Side-chain replacements in a minibinder against a pyridoxamine 5'-phosphate oxidase family protein

The surface covered by this binder consisted of a helix near the target's N-terminus, a central loop with its flanking strands, and an extended segment near the C-terminus. The target was a pyridoxamine 5'-phosphate oxidase family protein from Actinomadura geliboluensis, and the binder a 94-residue miniprotein. Every structure and outcome described here was computed, not measured.

Target sequence: MSEELQRLDPAVCLTLLQQVAVGRIAWAQDDGTVTVLPVNFVMDGETVVFATAPGAKLEAVRGGRPLTFEADDLEPALRTAWSILITGHADIVTDPSETERLRKLPLTPWIHSPKDSFVRLTPRHISGRRIPLHPGGVTTEHINPTNDST

Starting binder: MDVYRIRNENGDEAIVFIEKLPSGRYAVGLSGSRRPDFIVFVIPNSKVPKVDSLDPDKDVFKILEIFFLEPESFDELPEDEKEYVRRKAEEILQ

Predicted starting complex, target first:
């Protein structure tokens, strides 16, 4: 019997993604191999936005390749994790007013060159799974927020 | 605000706070070993009666189960409640 994963609603997935800064994008090559590369991202509404230098990521977007985005998070103290997959359509952001707005999002420290482009992934499908919390071996201690006087 | 330290057998630690707000909602914050700041979400209104029936000193794990399965965005709270929670979270991390 396989370990049961808990399914996450798409709205919950979008909420969780607001708290993570690193994910991965993946696409298939013509020979069937899959490229996977890390990205720093931010959620802009329901879309995933990342900045990237010229290179393989931009070539995949310009080539119209379907992209998959993945992000995850682990909490070792609770021995739980989630992972989220998003598939959809990716576009290079070219509108100057949109580019200026995006520069104000918390991606700015990750932009190292004025030649970097913003890419927007518009979701078509969102799925997420969570490894359930495991209470065995976990202890809980109430912390007194007020110092005792002596 | 109720604040808890959670520890596993490997020595990993997390700090959790649970706060019922004047709006009637619960804010739950988590600061884990890989995360120096709190991640804060809100318990769904539909789950408030369940959380009201729990004793956090005994049931923090049940509250966290709801927190991880059905989080709602912190940004949907009234601004005064968001400011209050941010201030309290900063005090815990001092």
């Amino acid at each position: 019997m396989s370990e049961e994963l808990q399914r996450l609603d798409p709205a919950v997935c979008l909420t969780l993604l607001q708290q993570v800064a690193v994910g991965r994008i993946a696409w298939a090559q013509d020979d069937g191999t899959v490229t996977v590369l890390p990205v720093n991202f931010v959620m802009d509404g329901e879309t995933v936005v990342f900045a990237t230098a010229p290179g393989a990521k931009l070539e995949a977007v310009r080539g119209g390749r379907p992209l998959t985005f993945e992000a995850d998070d682990l909490e070792p103290a609770l021995r739980t994790a989630w992972s989220i997959l998003i598939t959809g359509h990716a576009d290079i952001v070219t509108d100057p007013s949109e580019t200026e707005r995006l520069r104000k999002l918390p991606l700015t420290p990750w932009i190292h060159s004025p030649k970097d482009s913003f890419v927007r992934l518009t979701p078509r499908h969102i799925s997420g799974r969570r490894i359930p919390l495991h209470p065995g071996g976990v202890t809980t201690e109430h912390i007194n927020p007020t110092n005792d006087s002596t | 605000m109720d604040v808890y330290r959670i520890r596993n057998e490997n020595g990993d630690e997390a700090i959790v706070f649970i706060e019922k707000l004047p709006s009637g909602r619960y804010a739950v914050g988590l600061s884990g070993s890989r995360r120096p700041d709190f991640i804060v979400f809100v318990i769904p209104n539909s789950k408030v009666p369940k959380v009201d029936s729990l004793d956090p000193d005994k049931d923090v794990f049940k509250i966290l189960e709801i927190f991880f399965l059905e989080p709602e965005s912190f940004d949907e709270l009234p601004e005064d409640e968001k400011e209050y929670v941010r201030r309290k979270a900063e005090e815990i991390l001092q």

The binder's first strand paired with the target's C-terminal strand, its fourth strand lay against the target helix, and its first helix touched target Leu78 and Leu133. Each variant was made from, and compared with, the working design, meaning the best one so far.

The first variant combined R34Q, I39V and F41Y. Binder Arg34 had rested on target Pro76, Ile39 on target Gln19, and Phe41 across target Thr15, Leu16 and Gln19. Predicted binding hardly moved. The new side chains kept those partners, and the tyrosine added a hydrogen bond to the target's Leu16 backbone without evident profit. The starting design was retained.

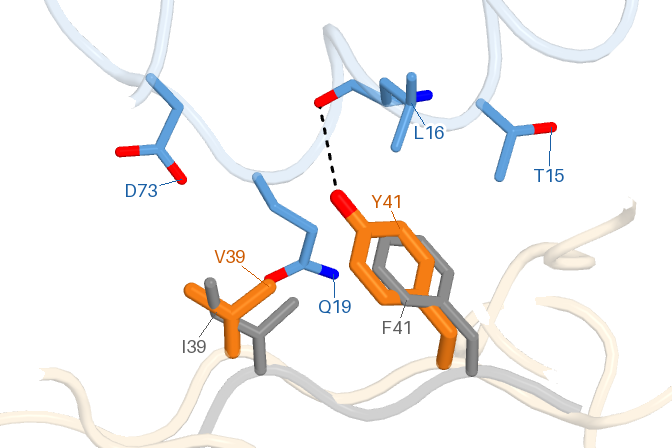
F41Y and I39V near target Thr15, Leu16, Gln19 and Asp73, with old side chains gray, new ones orange and target residues blue. These views use one predicted model apiece and draw its polar contacts as dashes; only those that persist from model to model count as bonds in the text.

Next came E13F, F61L and F68Y. Binder Glu13 had grazed target Glu75 and Ala77. Both phenylalanines had touched target Leu78 and Leu133, with Phe61 also reaching target Pro135, and Phe68 target Thr80 and Arg130. The modelled interaction got stronger, and this became the working design. Binder Phe13 stayed peripheral, Leu61 settled on target Pro135 and Val138, and Tyr68 kept most of the old ring's contacts. The backbone of binder Val40 also gained a hydrogen bond to target Gln19. The helix may have fitted better, but no single replacement could be credited.

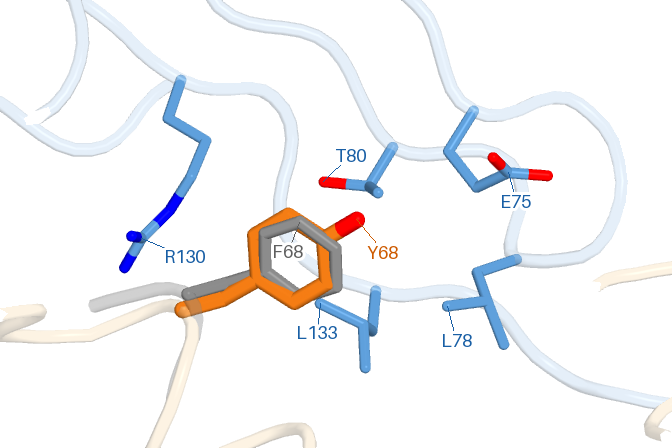
F68Y among target Glu75, Leu78, Thr80, Arg130 and Leu133.

F13Y, R35N and F38A followed. Binder Arg35 had formed salt bridges with target Asp73 and Glu75 and a hydrogen bond to the Leu74 backbone between them, while Phe13 and Phe38 only brushed the target. The set was expected to hurt binding. Tyr13 remained marginal, and neither Asn35 nor Ala38 held a contact. A short, neutral asparagine probably could not stand in for arginine at this acidic patch.

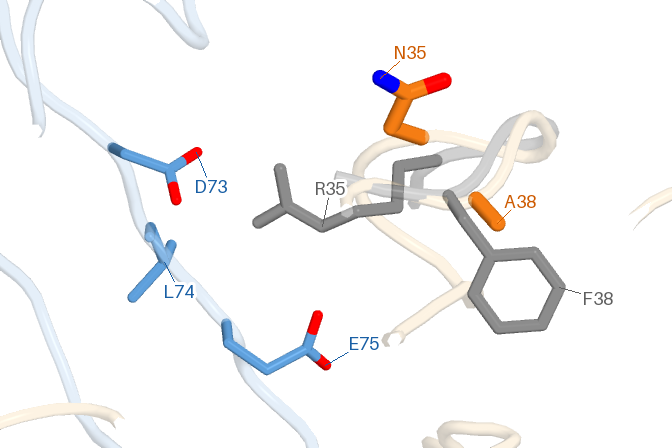
R35N and F38A with target Asp73, Leu74 and Glu75.

R7L and E9K replaced binder Arg7, whose backbone paired with target Thr139, and Glu9, which formed a salt bridge with target Arg79. Expected affinity stayed about level, so neither was kept. Leu7 preserved the pairing, which uses only main-chain atoms. Lys9 traded the salt bridge for a backbone hydrogen bond with target Gly137, perhaps an even exchange.

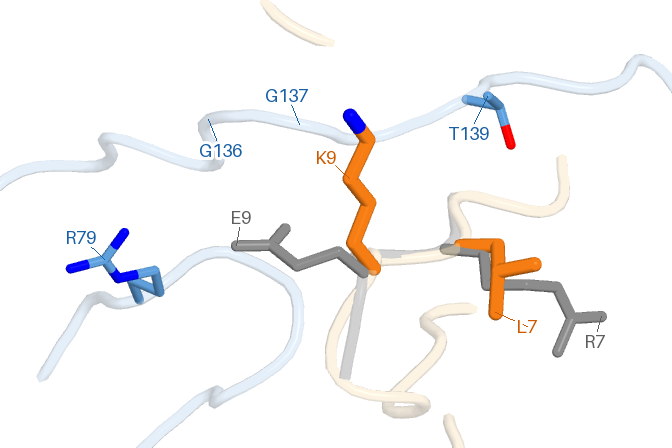
R7L and E9K near target Arg79, Gly137 and Thr139.

K62E and L69R both fell in the binder's first helix, where Lys62 had no lasting contact and Leu69 skimmed target Val12 and Arg130. The pair was predicted to boost binding greatly and was carried forward. Glu62 made no stable contact and Arg69 only glancing ones, so their own contacts did not explain the gain. Nearby, however, binder Glu65 acquired a salt bridge to target Arg130 and a hydrogen bond to the target's Leu133 backbone, while binder Tyr68 exchanged target Leu78 for Trp82. The helix may have settled into a better position.

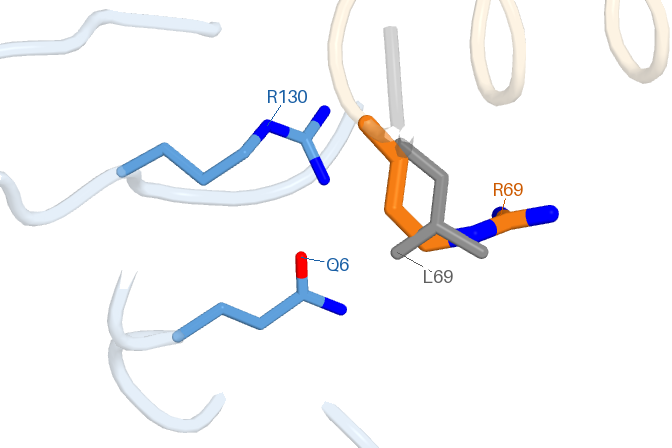
L69R with target Gln6 and Arg130.

The variant with N10D, R35S and F38A changed binder Arg35 at the acidic patch, along with Asn10 and Phe38, which lightly touched target Arg79 and Gln19 respectively. The modelled interaction got much weaker. Asp10 formed a salt bridge with target Arg79, and binder Arg34 reached target Asp73, but Ser35 and Ala38 were disengaged. The new charge pairs apparently could not make up for what was removed.

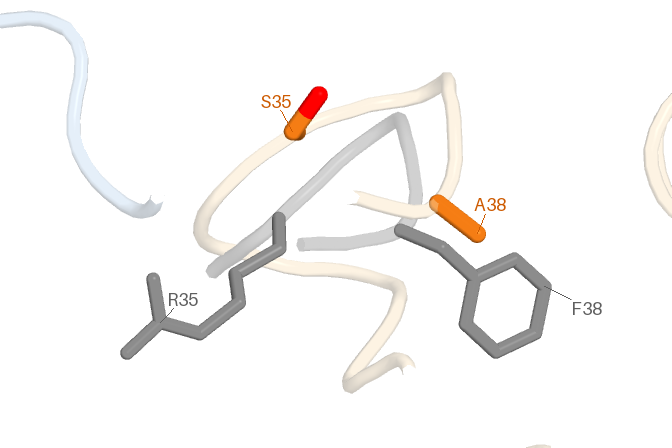
R35S and F38A, with the old binder laid onto the new pose and no target residue close enough to draw.

R35E and E76R reversed the charges of binder Arg35, beside target Asp73 and Glu75, and of binder Glu76, which just reached target Gln18. This was expected to reduce affinity. Neither new side chain found a partner, although binder Ser33 picked up hydrogen bonds to target Glu75. The acidic patch would plausibly repel a glutamate at position 35.

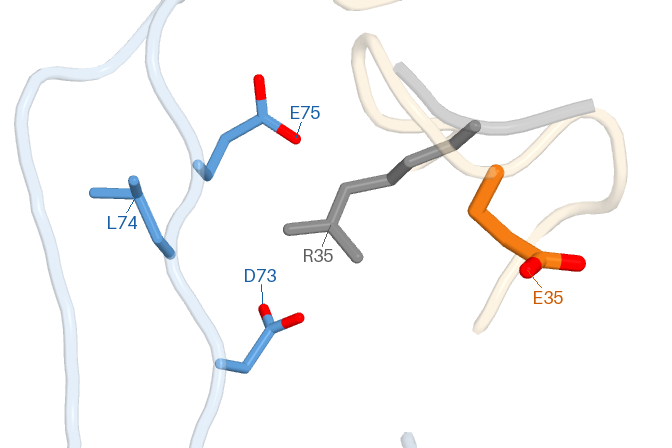
R35E with target Asp73, Leu74 and Glu75.

V3L, R34Y and I39E were tried together. Binder Val3 had lain against target Ile143 and Pro145, Arg34 against target Pro76, and Ile39 against target Gln19. Binding was predicted to diminish sharply. Leu3 and Tyr34 kept the old contacts, but Glu39 left Gln19 and sat near target Asp73, and binder Tyr68 lost target Trp82. Repulsion between the carboxylates was the likeliest cause, particularly as a nonpolar valine had been tolerated at position 39.

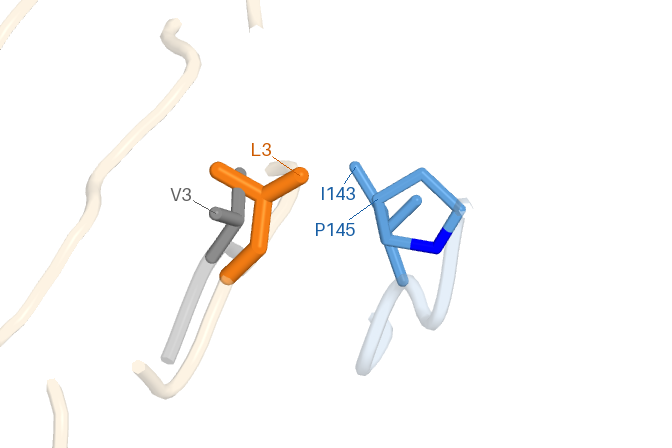
V3L beside target Ile143 and Pro145.

D2E, R7Q and D57E involved binder Asp2 and Asp57, on the fringes of target His142 and Thr140 respectively, and Arg7, paired with target Thr139. The modelled interaction was essentially unchanged, and the working design stood. Glu2 hydrogen-bonded to target His142, Glu57 stayed peripheral, and Gln7 maintained the backbone pairing, again suggesting that this position did not need arginine.

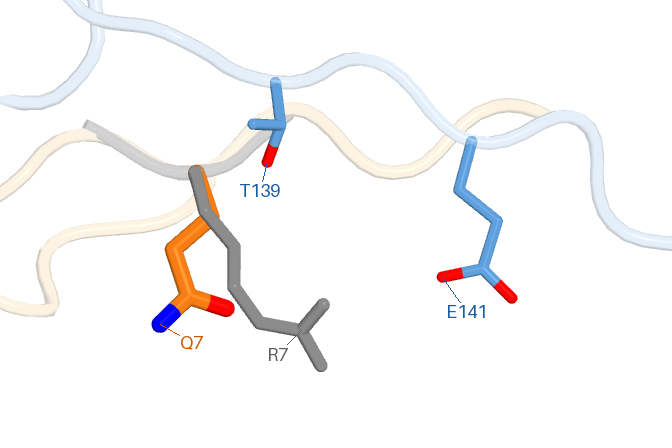
R7Q beside target Thr139 and Glu141.

N10R and F38S altered two binder loop residues with only faint contacts, Asn10 to target Arg79 and Phe38 to target Gln19. Together they were expected to hurt binding badly. Neither new residue engaged the target. Binder Glu9 lost its salt bridge to target Arg79, and binder Arg35 its hydrogen bond to target Leu74. Arg10 may have been repelled by target Arg79, or Phe38 may have braced the loop carrying Arg35.

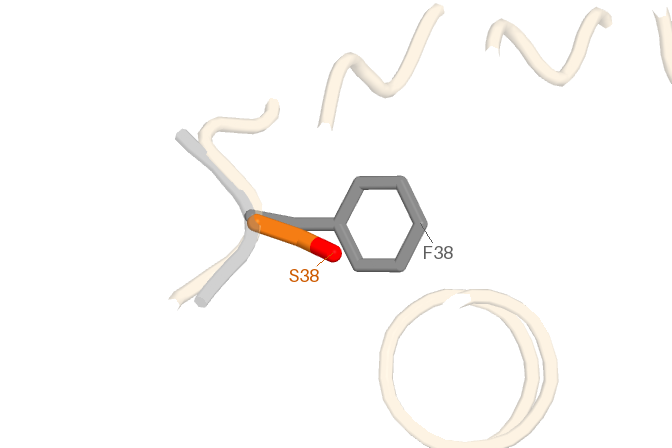
F38S, with no target residue near enough to be drawn.

With P56E and S73R, the residues replaced were binder Pro56, lying on target Thr140, and Ser73, hydrogen-bonded to target Gln18. The modelled interaction weakened. Glu56 had no steady partner, and Arg73 leaned on Gln18 without the hydrogen bond. Both sites seemed better served by compact residues than by long, charged ones.

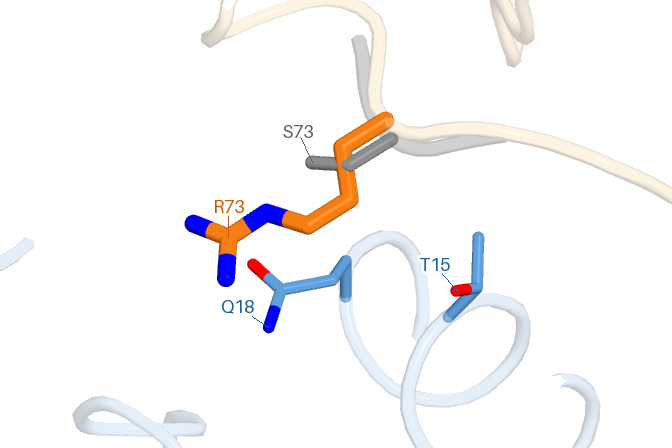
S73R near target Thr15 and Gln18.

R7M and N8W changed neighbours in the binder's first strand: Arg7, paired with target Thr139, and Asn8, hydrogen-bonded to the backbone of target Pro76. They were expected to reduce affinity substantially. Met7 kept the pairing. Trp8 gave up the hydrogen bond and spread over target Ala77, Leu78, Arg79 and Val138, while binder Glu9 lost its salt bridge. Since position 7 had tolerated other residues, suspicion fell on the bulky indole occupying a small polar residue's place.

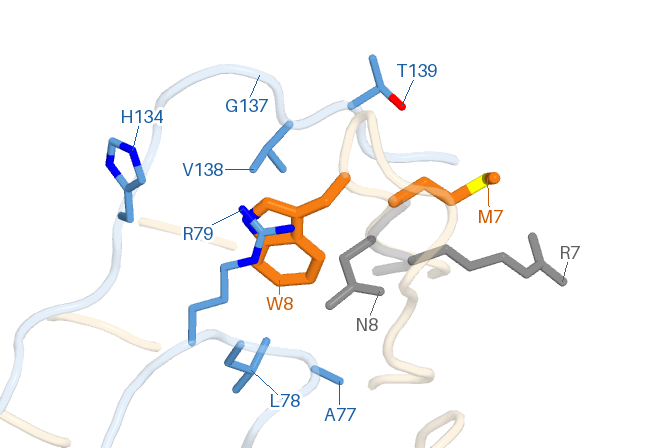
N8W and R7M among target Ala77, Leu78, Arg79, Val138 and Thr139.

Another variant carried R35N, F41L and S73V. Binder Arg35 had held the acidic patch, Phe41 had spanned the target helix, and Ser73 had bonded to target Gln18. A steep fall in binding was predicted. Asn35 lost the salt bridges, Leu41 reached only target Gln19, and Val73, lacking a hydroxyl, rested on target Thr15 instead. Losses at separate sites probably added up.

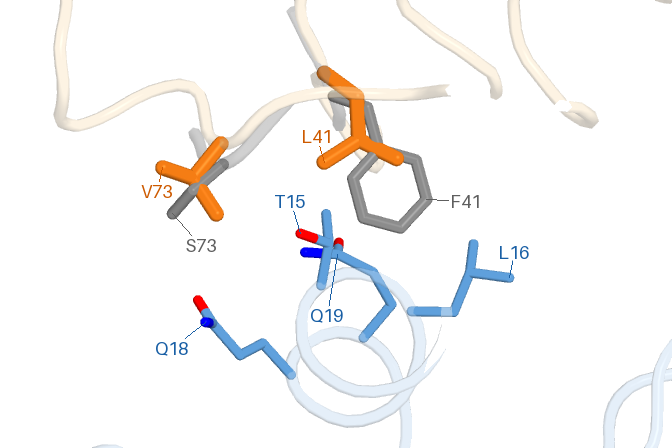
F41L and S73V with target Thr15, Leu16, Gln18 and Gln19.

E9F, D57T and D75E replaced binder Glu9, the partner of target Arg79, and two lightly engaged aspartates, Asp57 by target Thr140 and Asp75 by target Gln18 and Gln19. The combination was expected to enhance affinity and became the working design. Phe9 made a backbone hydrogen bond with target Gly137 and lay along Gly137, Val138 and Thr139. Thr57 hydrogen-bonded to target Thr140, while binder Glu75 stayed marginal. Binder Asn8 and Asn10 now bonded to the backbones of target Ala77 and Pro76. Lysine at position 9 had made the same Gly137 bond without net gain, so the ring's packing or the threonine's bond seemed more likely to matter.

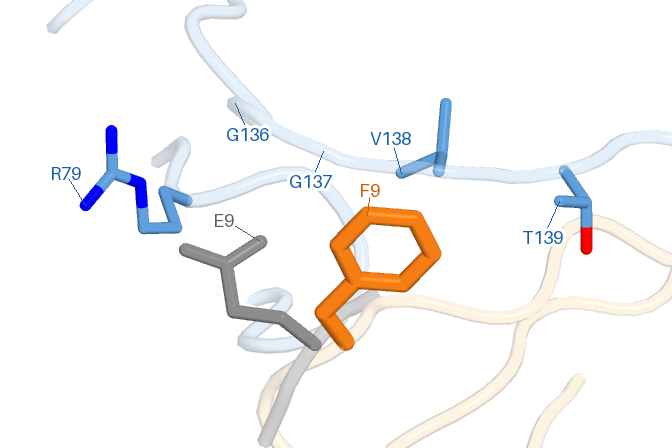
E9F near target Arg79, Gly137, Val138 and Thr139.

F9A, F41L and L61F then changed binder Phe9 along the target's C-terminal strand, Phe41 on the target helix, and Leu61 on target Leu133 and Pro135. These were predicted to diminish binding. Ala9 scarcely reached target Gly137, and Leu41 again lost target Thr15 and Leu16. Phe61 added target Val138, apparently too little to offset the loss of the other two rings.

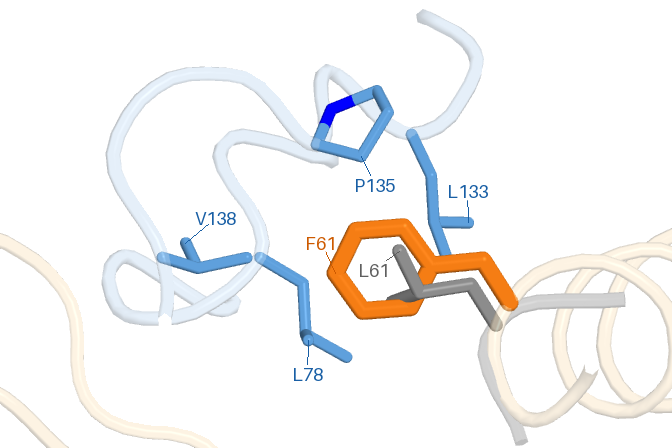
L61F among target Leu78, Leu133, Pro135 and Val138.

Before the replacements L30F, E65I and R69M, binder Leu30 touched target Leu78, Glu65 bonded to target Arg130 and Leu133, and Arg69 sat at the rim. The modelled interaction became far weaker. Phe30 contacted target Glu75 and Leu78, Ile65 target Leu133 and Pro135, and Met69 target Gln6. The added nonpolar contact probably could not replace the salt bridge and hydrogen bond of Glu65, though the other replacements may have contributed.

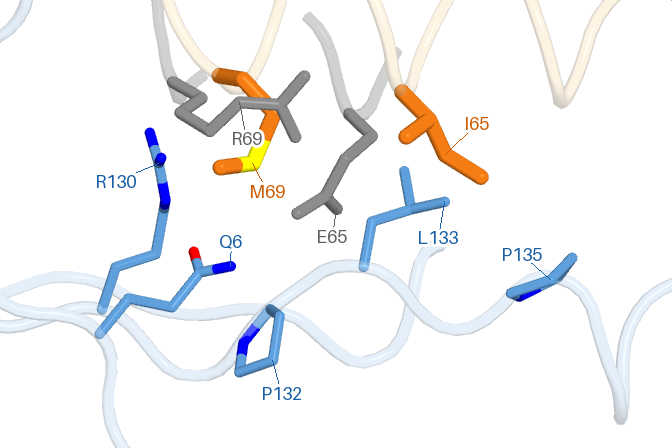
E65I and R69M near target Gln6, Arg130, Leu133 and Pro135.

R35E, L64R and E72S replaced binder Arg35 at the acidic patch, Leu64 on target Leu78, and Glu72 at the edge of target Thr15. The set was expected to hurt binding severely. The binder could not be placed reliably, so no new contacts could be read. A carboxylate facing acids, together with a charge facing a leucine, was a plausible cause.

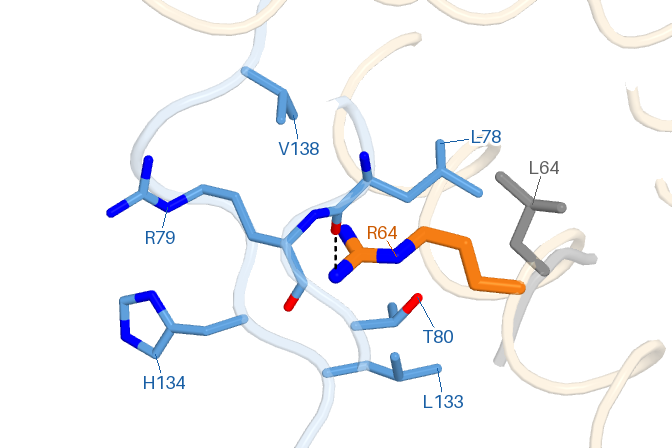
L64R with target Leu78, Arg79, Thr80, Leu133 and Val138.

The best design overall carried E9F, E13F, D57T, F61L, K62E, F68Y, L69R and D75E. It was predicted to bind far better than the start, and its interface was modelled with confidence.

Final binder: MDVYRIRNFNGDFAIVFIEKLPSGRYAVGLSGSRRPDFIVFVIPNSKVPKVDSLDPTKDVLEILEIFYREPESFEELPEDEKEYVRRKAEEILQ

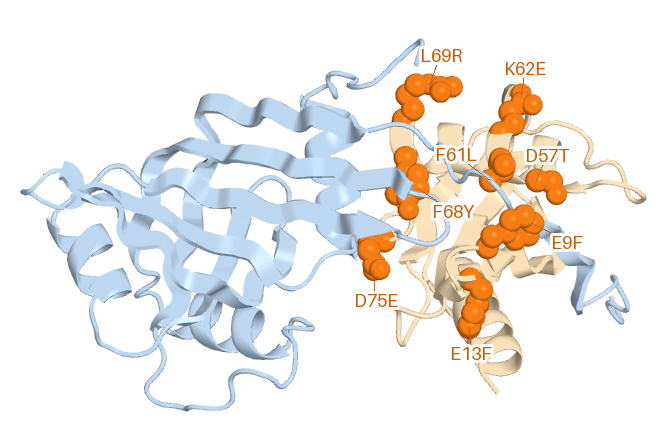
The whole final complex, with the target pale blue, the binder pale orange and side chains that differ from the start as orange spheres.

The predictions favored a binder whose first strand and following loop paired with the target from Gly137 to Ile143. Along that stretch of the binder, position 7 tolerated varied side chains, while a small polar residue at 8 and an aromatic ring at 9 appeared preferable. They also favored complementary charges, with binder Arg35 against target Asp73 and Glu75, and binder Glu65 against target Arg130, a pairing that arrived with Glu62 and Arg69. Packing came from an aromatic residue at binder position 41 on the target helix, binder Leu30 and Leu64 on target Leu78, and binder Leu61 and Tyr68 around target Leu133. Small hydroxyl side chains at binder positions 57 and 73 supplied hydrogen bonds to target Thr140 and Gln18.

The predictions disfavored variants of the binder that removed Arg35 or Glu65, put an acid at 35 or 39, shrank Phe38 or Phe41, placed a bulky ring at 8, or introduced charge at 10, 56 or 64. Because replacements always came in groups, these preferences remained inferences, with the case for keeping Arg35 the most often repeated.